A nanobody series against a Vibrionaceae valyl-tRNA synthetase

The target was a Vibrionaceae protein annotated as valyl-tRNA synthetase, possibly a single domain of it. The site was a mostly helical surface, with a hydrophobic middle and charged residues around it.

Target sequence: MNKVKMAIVAGSLMLATGHAYAVSDSAKIGANAGAMIYCYEHVASPSQHAKYKLLKLNTYDEYKKLPDGARAKALVVKKAAEDGDYLGDRLDKGRCDSLRKMLYIKYN

Starting nanobody (VHH): QVQLQESGGGLVQPGGSLRLSCAASGFTIRKAFISWVRQAPGEGREWVSGIVPNHDTTDYADSVKGRFTIARDNVKNTLYLLMDSLKSDDTAVYYCAKITWLSRRDNVHLEFSWGQGTQVTVSS

Here is the predicted structure of the unmutated complex.
Amino acid sequence: MNKVKMAIVAGSLMLATGHAYAVSDSAKIGANAGAMIYCYEHVASPSQHAKYKLLKLNTYDEYKKLPDGARAKALVVKKAAEDGDYLGDRLDKGRCDSLRKMLYIKYN
Amino acid sequence: QVQLQESGGGLVQPGGSLRLSCAASGFTIRKAFISWVRQAPGEGREWVSGIVPNHDTTDYADSVKGRFTIARDNVKNTLYLLMDSLKSDDTAVYYCAKITWLSRRDNVHLEFSWGQGTQVTVSS
Repeated sequence: MNKVKMAIVAGSLMLATGHAYAVSDSAKIGANAGAMIYCYEHVASPSQHAKYKLLKLNTYDEYKKLPDGARAKALVVKKAAEDGDYLGDRLDKGRCDSLRKMLYIKYN
Repeated sequence: QVQLQESGGGLVQPGGSLRLSCAASGFTIRKAFISWVRQAPGEGREWVSGIVPNHDTTDYADSVKGRFTIARDNVKNTLYLLMDSLKSDDTAVYYCAKITWLSRRDNVHLEFSWGQGTQVTVSS
């Protein structure tokens, strides 16, 4: 009775509960770190390499400072973005350009 | 059907070592996010370590960095947790968890499939 209920509830609660709230900030931090890797490797022109390299370091630093639980969830989102999936949207040149400009402002 | 079977737990003295195994079936372990999670008596579940799909990128909870190593054997479809320098605070049931994420524009939902757990007890 007790053991089965706890296991089922834990799994269901993880699906239903606060990933959107706590994870939304950490999800974006993870996604930005992954996106800068993807954009640097697959989209950047030679003239953009230095700026993307700086933003890769800045976004990675922010990701690494996340507390354990938040960082665990951000890792999932970061890996998706490294593969071109930015929070459900495919990364292309236009989205990389927009993210680069936005993140440059955020860190400067 | 996704199944995860943990093993390798036991009683060990402080400073000792253990290797946990998680045999996976119903999916290819290389293509999944797989994590170790632990639960001490009276506590919630605590993330320990994770490994990303198709890559060797790993991350660890701060409390286990430098002592624990996550590894994946894609041939045996098995995840490992190599635990060194064990402390009494590491006493817990250790679970292997397959993580699936579902995302639509800033809405991130994580879905977990769990094993039954394996007990690790560190006592002098």

All structures and binding outcomes here came from computational prediction, and none was measured in an assay. Residues are numbered sequentially along each chain, not by an antibody scheme.

In the starting design, binder F33 in CDR1, V52 and P53 in CDR2, and I99, W101 and L110 in CDR3 covered the target helix from K73 to A80. Binder D59 and the framework residues beside it met a charged patch formed by target K64, D68 and R71. Each trial was made from, and compared with, the best design so far, called the template.

Trial 1, V52Y, greatly reduced predicted binding. Binder V52 had rested against target L75 and K79, and with tyrosine there the nanobody could not be placed reliably. The space beside the helix probably suited a small branched side chain better than a long aromatic one.

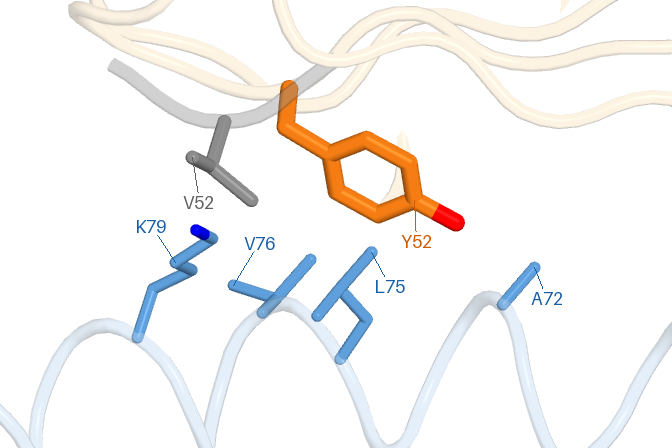
V52Y beside target A72, L75, V76 and K79, with the old side chain in gray, the new one in orange and target residues in blue. Throughout, dashed lines are the polar contacts of just the one model drawn; the description keeps to bonds found in a majority of the models.

In trial 2, F33M, predicted binding was sharply reduced. The ring of binder F33 had lain on target V76 and K79, and the variant had no well-defined bound position. Methionine is also hydrophobic, so the loss suggests that the flat, rigid shape of the ring mattered.

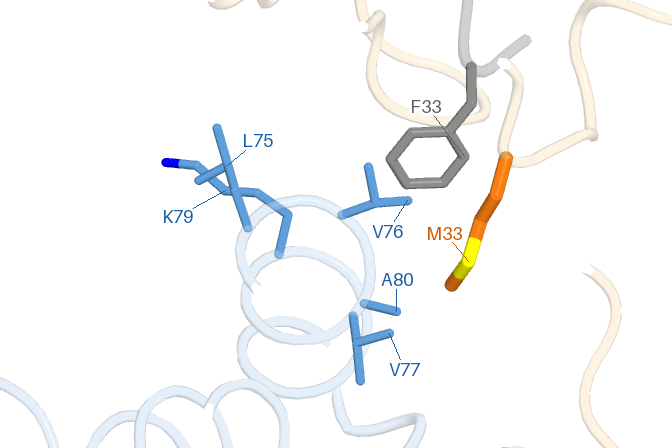
F33M with target L75, V76, V77, K79 and A80.

Trial 3 introduced D59M and reduced predicted binding. Binder D59 had formed a hydrogen bond to target Y63 and salt bridges with K64 and R71. The variant's placement was uncertain, but an uncharged methionine cannot pair with those basic residues, which was the likely cost.

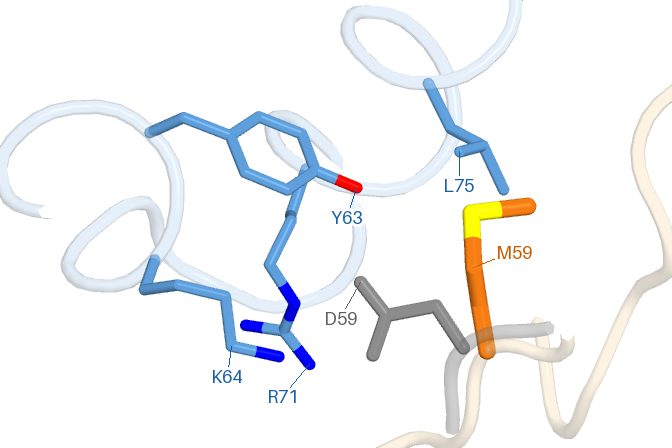
D59M laid onto the earlier design's pose, with target Y63, K64, R71 and L75.

With H109Q in trial 4, predicted binding was reduced. Binder H109, in CDR3, had only grazed target H19, yet the variant gave no dependable complex. So slight a contact did not explain the result.

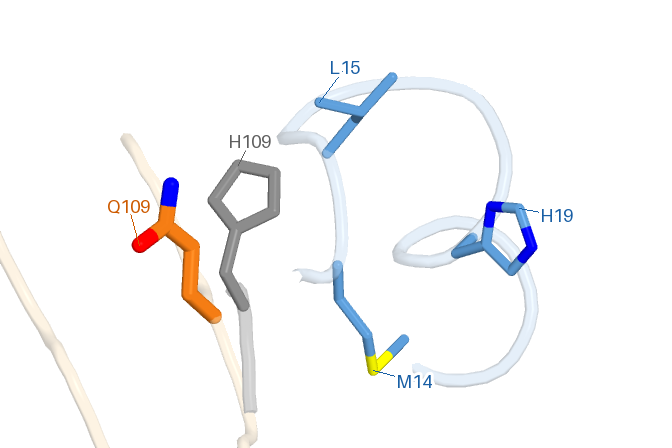
H109Q with target M14, L15 and H19.

Trial 5, D106G, improved predicted binding. Binder D106, in CDR3, had made no lasting contact with the target. The glycine lightly touched target L87, the nanobody shifted, and binder S103 gained a hydrogen bond to the backbone of target G88. Glycine allows backbone shapes that other residues resist, and that freedom, or the removal of a charge, may have let CDR3 settle against the target loop. This design became the template.

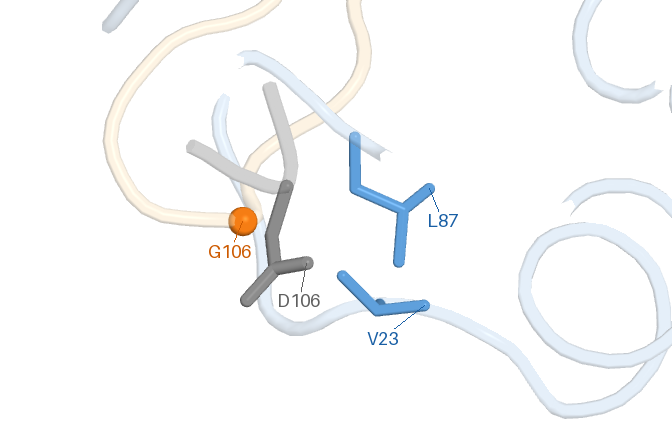
D106G with target V23 and L87.

Trial 6 combined F33M+R104I, and predicted binding was greatly reduced. Binder F33 had still covered target V76 and K79, while R104 in CDR3 had no regular partner. No reliable pose emerged. F33M had been very damaging alone and could account for the loss, leaving the effect of R104I unknown.

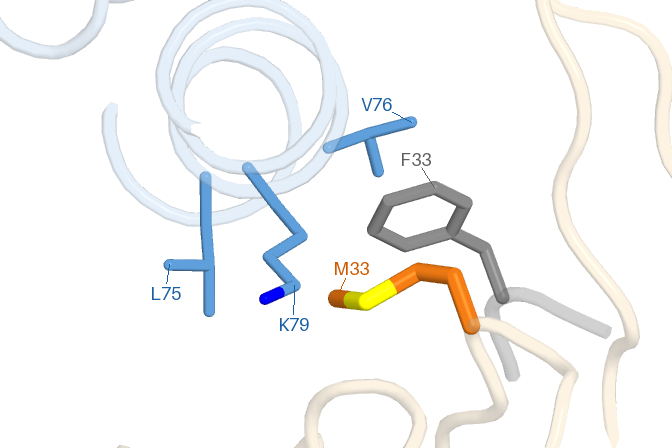
The F33M change of trial 6, with target L75, V76 and K79.

W101R, in trial 7, strongly reduced predicted binding. In this template binder W101 lay against target V76, A80 and D85, and the arginine variant could not be positioned with confidence. Although arginine might in principle pair with D85, a charge was probably unwelcome over the nonpolar V76 and A80.

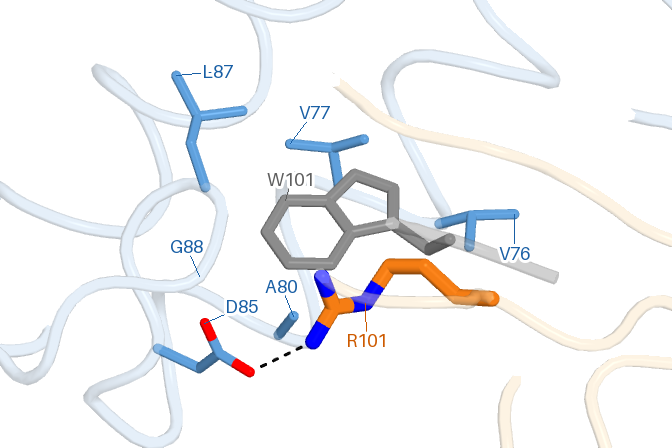
W101R with target V76, V77, A80, D85, L87 and G88.

Trial 8 made the change L110Q, which left predicted binding much reduced. Binder L110 had pressed on target K73 and V76, and the variant had no clear binding mode. Leucine can pack against both a valine and the hydrocarbon stem of a lysine, a role that the polar amide of glutamine would be expected to fill poorly.

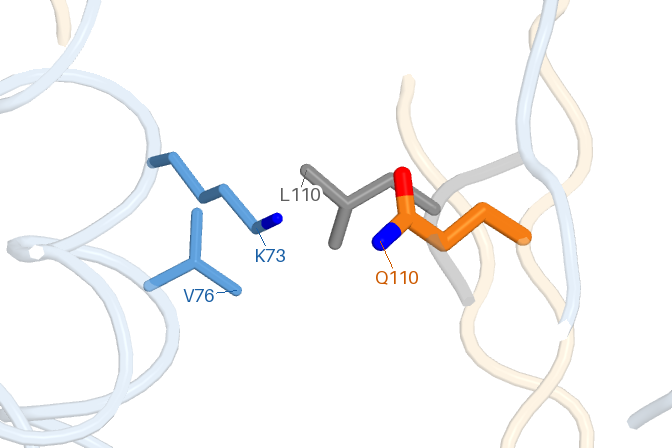
L110Q laid onto the earlier design's pose, with target K73 and V76.

In trial 9, W101L greatly improved predicted binding. Where the binder's tryptophan had spread across target V76, A80 and D85, leucine sat on V76 and V77, and the pose shifted. A compact aliphatic side chain seems to have matched the two valines better than the bulky ring, perhaps letting the rest of CDR3 seat more comfortably. The template now carried W101L+D106G.

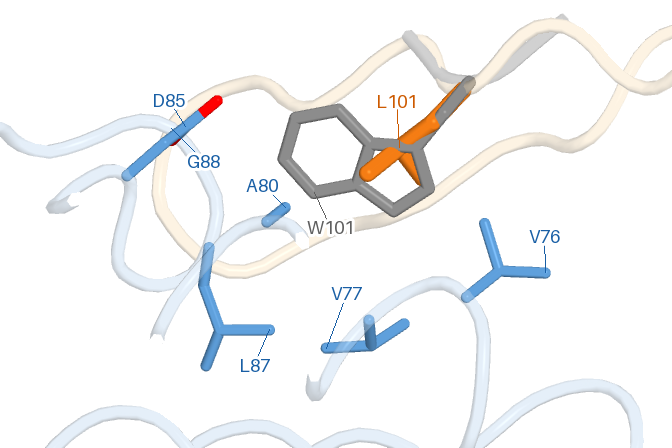
W101L with target V76, V77, A80, D85, L87 and G88.

Trial 11 followed trial 10, so the change at binder position 110 comes first: trial 10, L110V, reduced predicted binding by a wide margin. The leucine had bridged target K73 and V76, and with valine the complex was poorly defined. Valine is nonpolar but one carbon shorter. Taken with L110Q, this suggested that the position needed both reach and hydrophobicity.

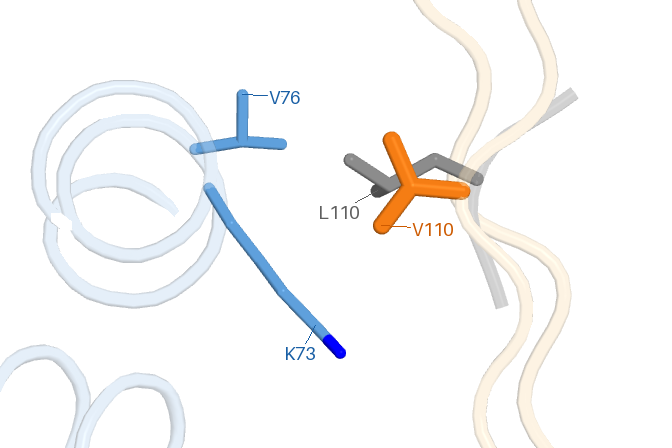
L110V laid onto the earlier design's pose, with target K73 and V76.

For F33H+G50A, in trial 11, predicted binding was reduced. Binder H33 kept the contacts with target V76 and K79, and A50 in CDR2 only brushed target L75, as the glycine had. The nanobody moved, and binder S103 lost its packing against target L87. A smaller, more polar ring may have been an imperfect substitute for phenylalanine, but the added methyl at position 50 could also have contributed.

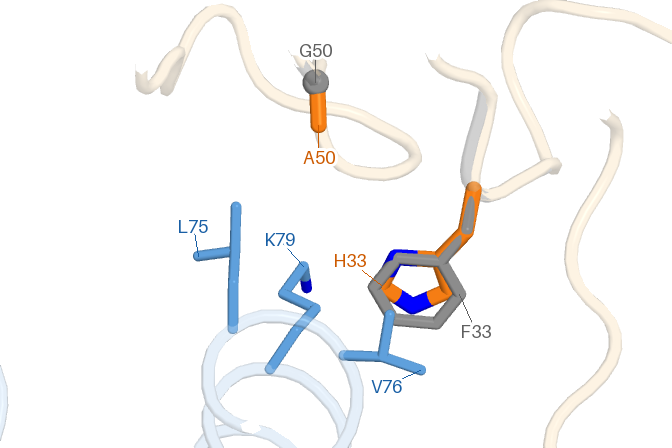
F33H+G50A with target L75, V76 and K79, the old binder laid onto the new pose.

Trial 12, D59N+G106Y, greatly reduced predicted binding. Binder N59 lost the bonds to target Y63, K64 and R71 and merely skimmed L75. Binder Y106 kept a backbone-to-backbone hydrogen bond with target L87 that G106 made in the template, and added packing on A10, Y86, L87 and D89. In the altered pose binder V108 reached target L87, binder V52 and P53 came off target K79, and binder E46 moved away from the like charge of target D68. The lost charge at position 59 plausibly outweighed the new packing, though neither change was tested alone.

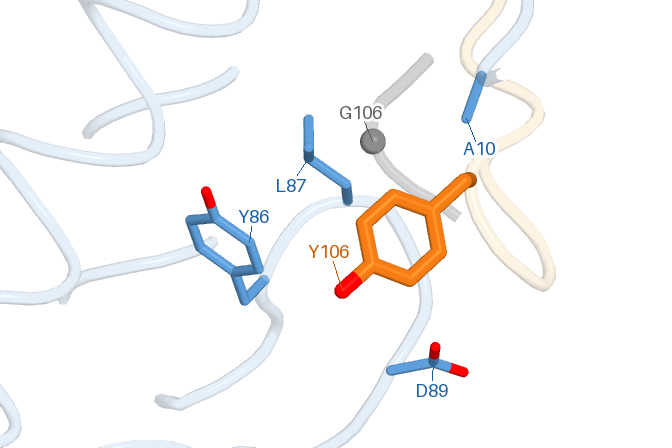
G106Y with target A10, Y86, L87 and D89, the old binder laid onto the new pose.

With F33V in trial 13, predicted binding was sharply reduced. Valine still touched target V76 but no longer reached K79, and as the pose changed, binder L101 lost its own contact with V76. Since neither methionine nor valine could stand in for phenylalanine, a broad ring spanning both target residues appeared to help hold the neighbouring contacts in place.

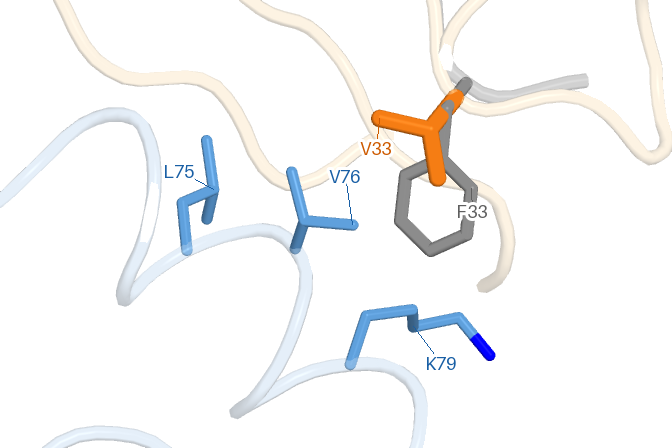
F33V with target L75, V76 and K79.

Trial 14 paired D59G+L101Y and strongly reduced predicted binding. Binder G59 had no stable contact in place of the aspartate's bonds to target Y63, K64 and R71. Binder Y101 covered target V76 and V77 and extended to A80 and D85, much as tryptophan had. The nanobody shifted, bringing its V108 onto target L87, while its S103 and G106 lost their contacts with L87 and its P53 left target K79. Either the missing acid or the return of a large ring could have been responsible.

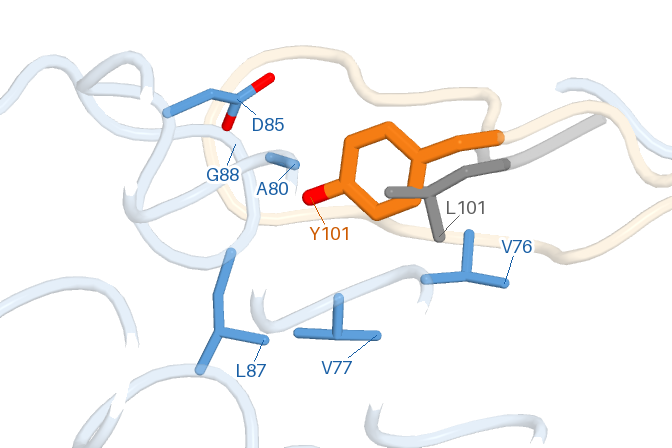
L101Y with target V76, V77, A80, D85, L87 and G88, the old binder laid onto the new pose.

In trial 15, H55D+F112Y, predicted binding was improved. Binder H55, in CDR2, had not engaged the target consistently, whereas the aspartate formed a salt bridge with target K79, despite lying near the like-charged E82. Binder position 112, in CDR3, had no persistent contact either in the template or afterwards. The salt bridge was the more evident explanation, although the changes were not separated. Both were carried into the template.

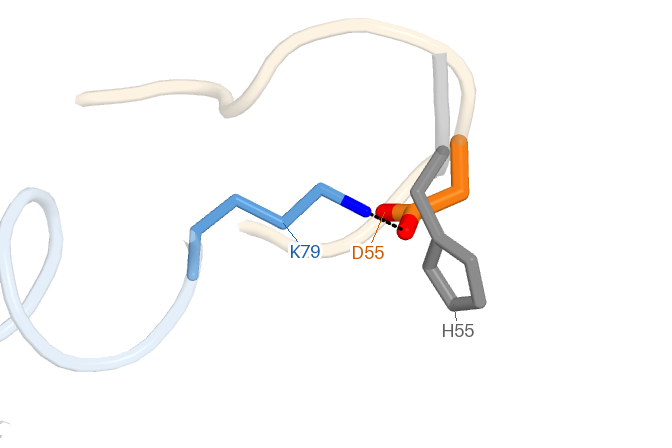
H55D with target K79, the old binder laid onto the new pose.

V52L, in trial 16, reduced predicted binding. Leucine met target L75 and K79 just as valine had, but binder D59 lost its salt bridge with target K64, and binder K65 no longer sat near that same lysine. The extra bulk may have nudged the nearby charged contacts apart, in keeping with the larger loss from tyrosine at this position.

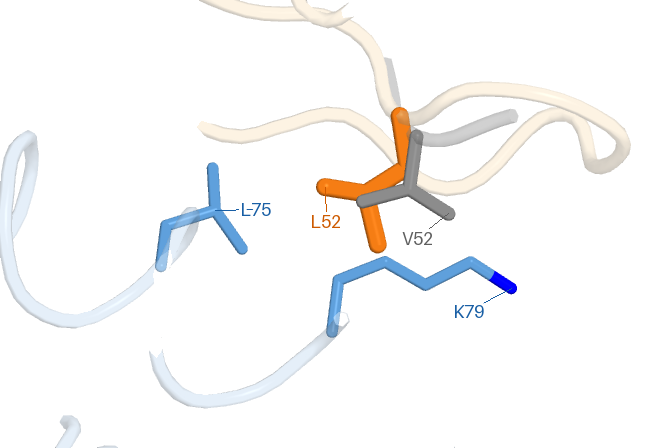
V52L with target L75 and K79.

Trial 17, S113F, left predicted binding essentially unchanged. Neither serine nor phenylalanine at this binder position, at the end of CDR3, held a contact with the target, so the added ring apparently had nothing to contribute. The change was not kept.

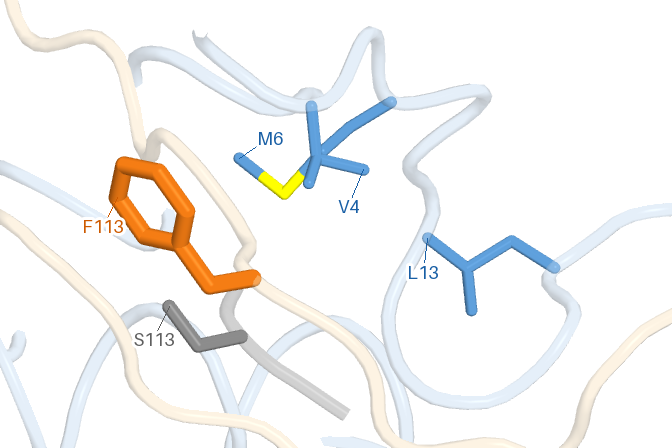
S113F with target V4, M6 and L13.

The best design was that of trial 15, which differed from the start by H55D+W101L+D106G+F112Y. Its predicted binding was greatly improved over the starting design, and its interface was modelled with confidence.

Final nanobody: QVQLQESGGGLVQPGGSLRLSCAASGFTIRKAFISWVRQAPGEGREWVSGIVPNDDTTDYADSVKGRFTIARDNVKNTLYLLMDSLKSDDTAVYYCAKITLLSRRGNVHLEYSWGQGTQVTVSS

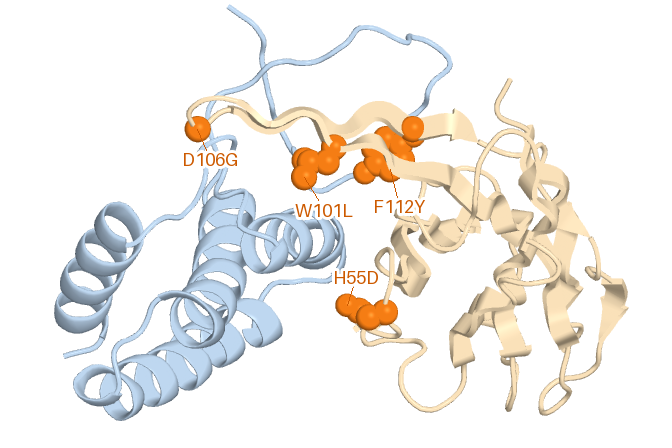
The final complex, with the target in pale blue, the binder in pale orange and the side chains that differ from the start as orange spheres.

Overall, the predictions favored a closely fitted nonpolar cover over target L75, V76 and V77 and the flanking K73 and K79. In the final design binder F33, I99, L101 and L110 converged on target V76, while binder V108 lay on V77. Among the residues tried, the preferred ones were phenylalanine at binder position 33, the small valine at 52, and leucine at both 101 and 110.

Around that core, the predictions favored acidic binder residues facing the target's basic ones. Binder D59 engaged target Y63, K64 and R71, and every variant that replaced it fared worse. Binder D55 opposite target K79 probably helped, though it was only tested together with F112Y. Glycine was favored at binder position 106, where CDR3 made hydrogen bonds to the backbone of target L87 and G88. The binder's framework residues W47, Y60, A61 and D62 contacted target D68, R71 and A72 but were never varied.

The changes to avoid, on these predictions, were removing the phenyl ring at binder position 33, enlarging 52, neutralizing 59, placing a positive charge or a bulky ring at 101, and making 110 shorter or polar. Hydrophobicity alone was not enough at this site, where the size and shape of each side chain also appeared to matter.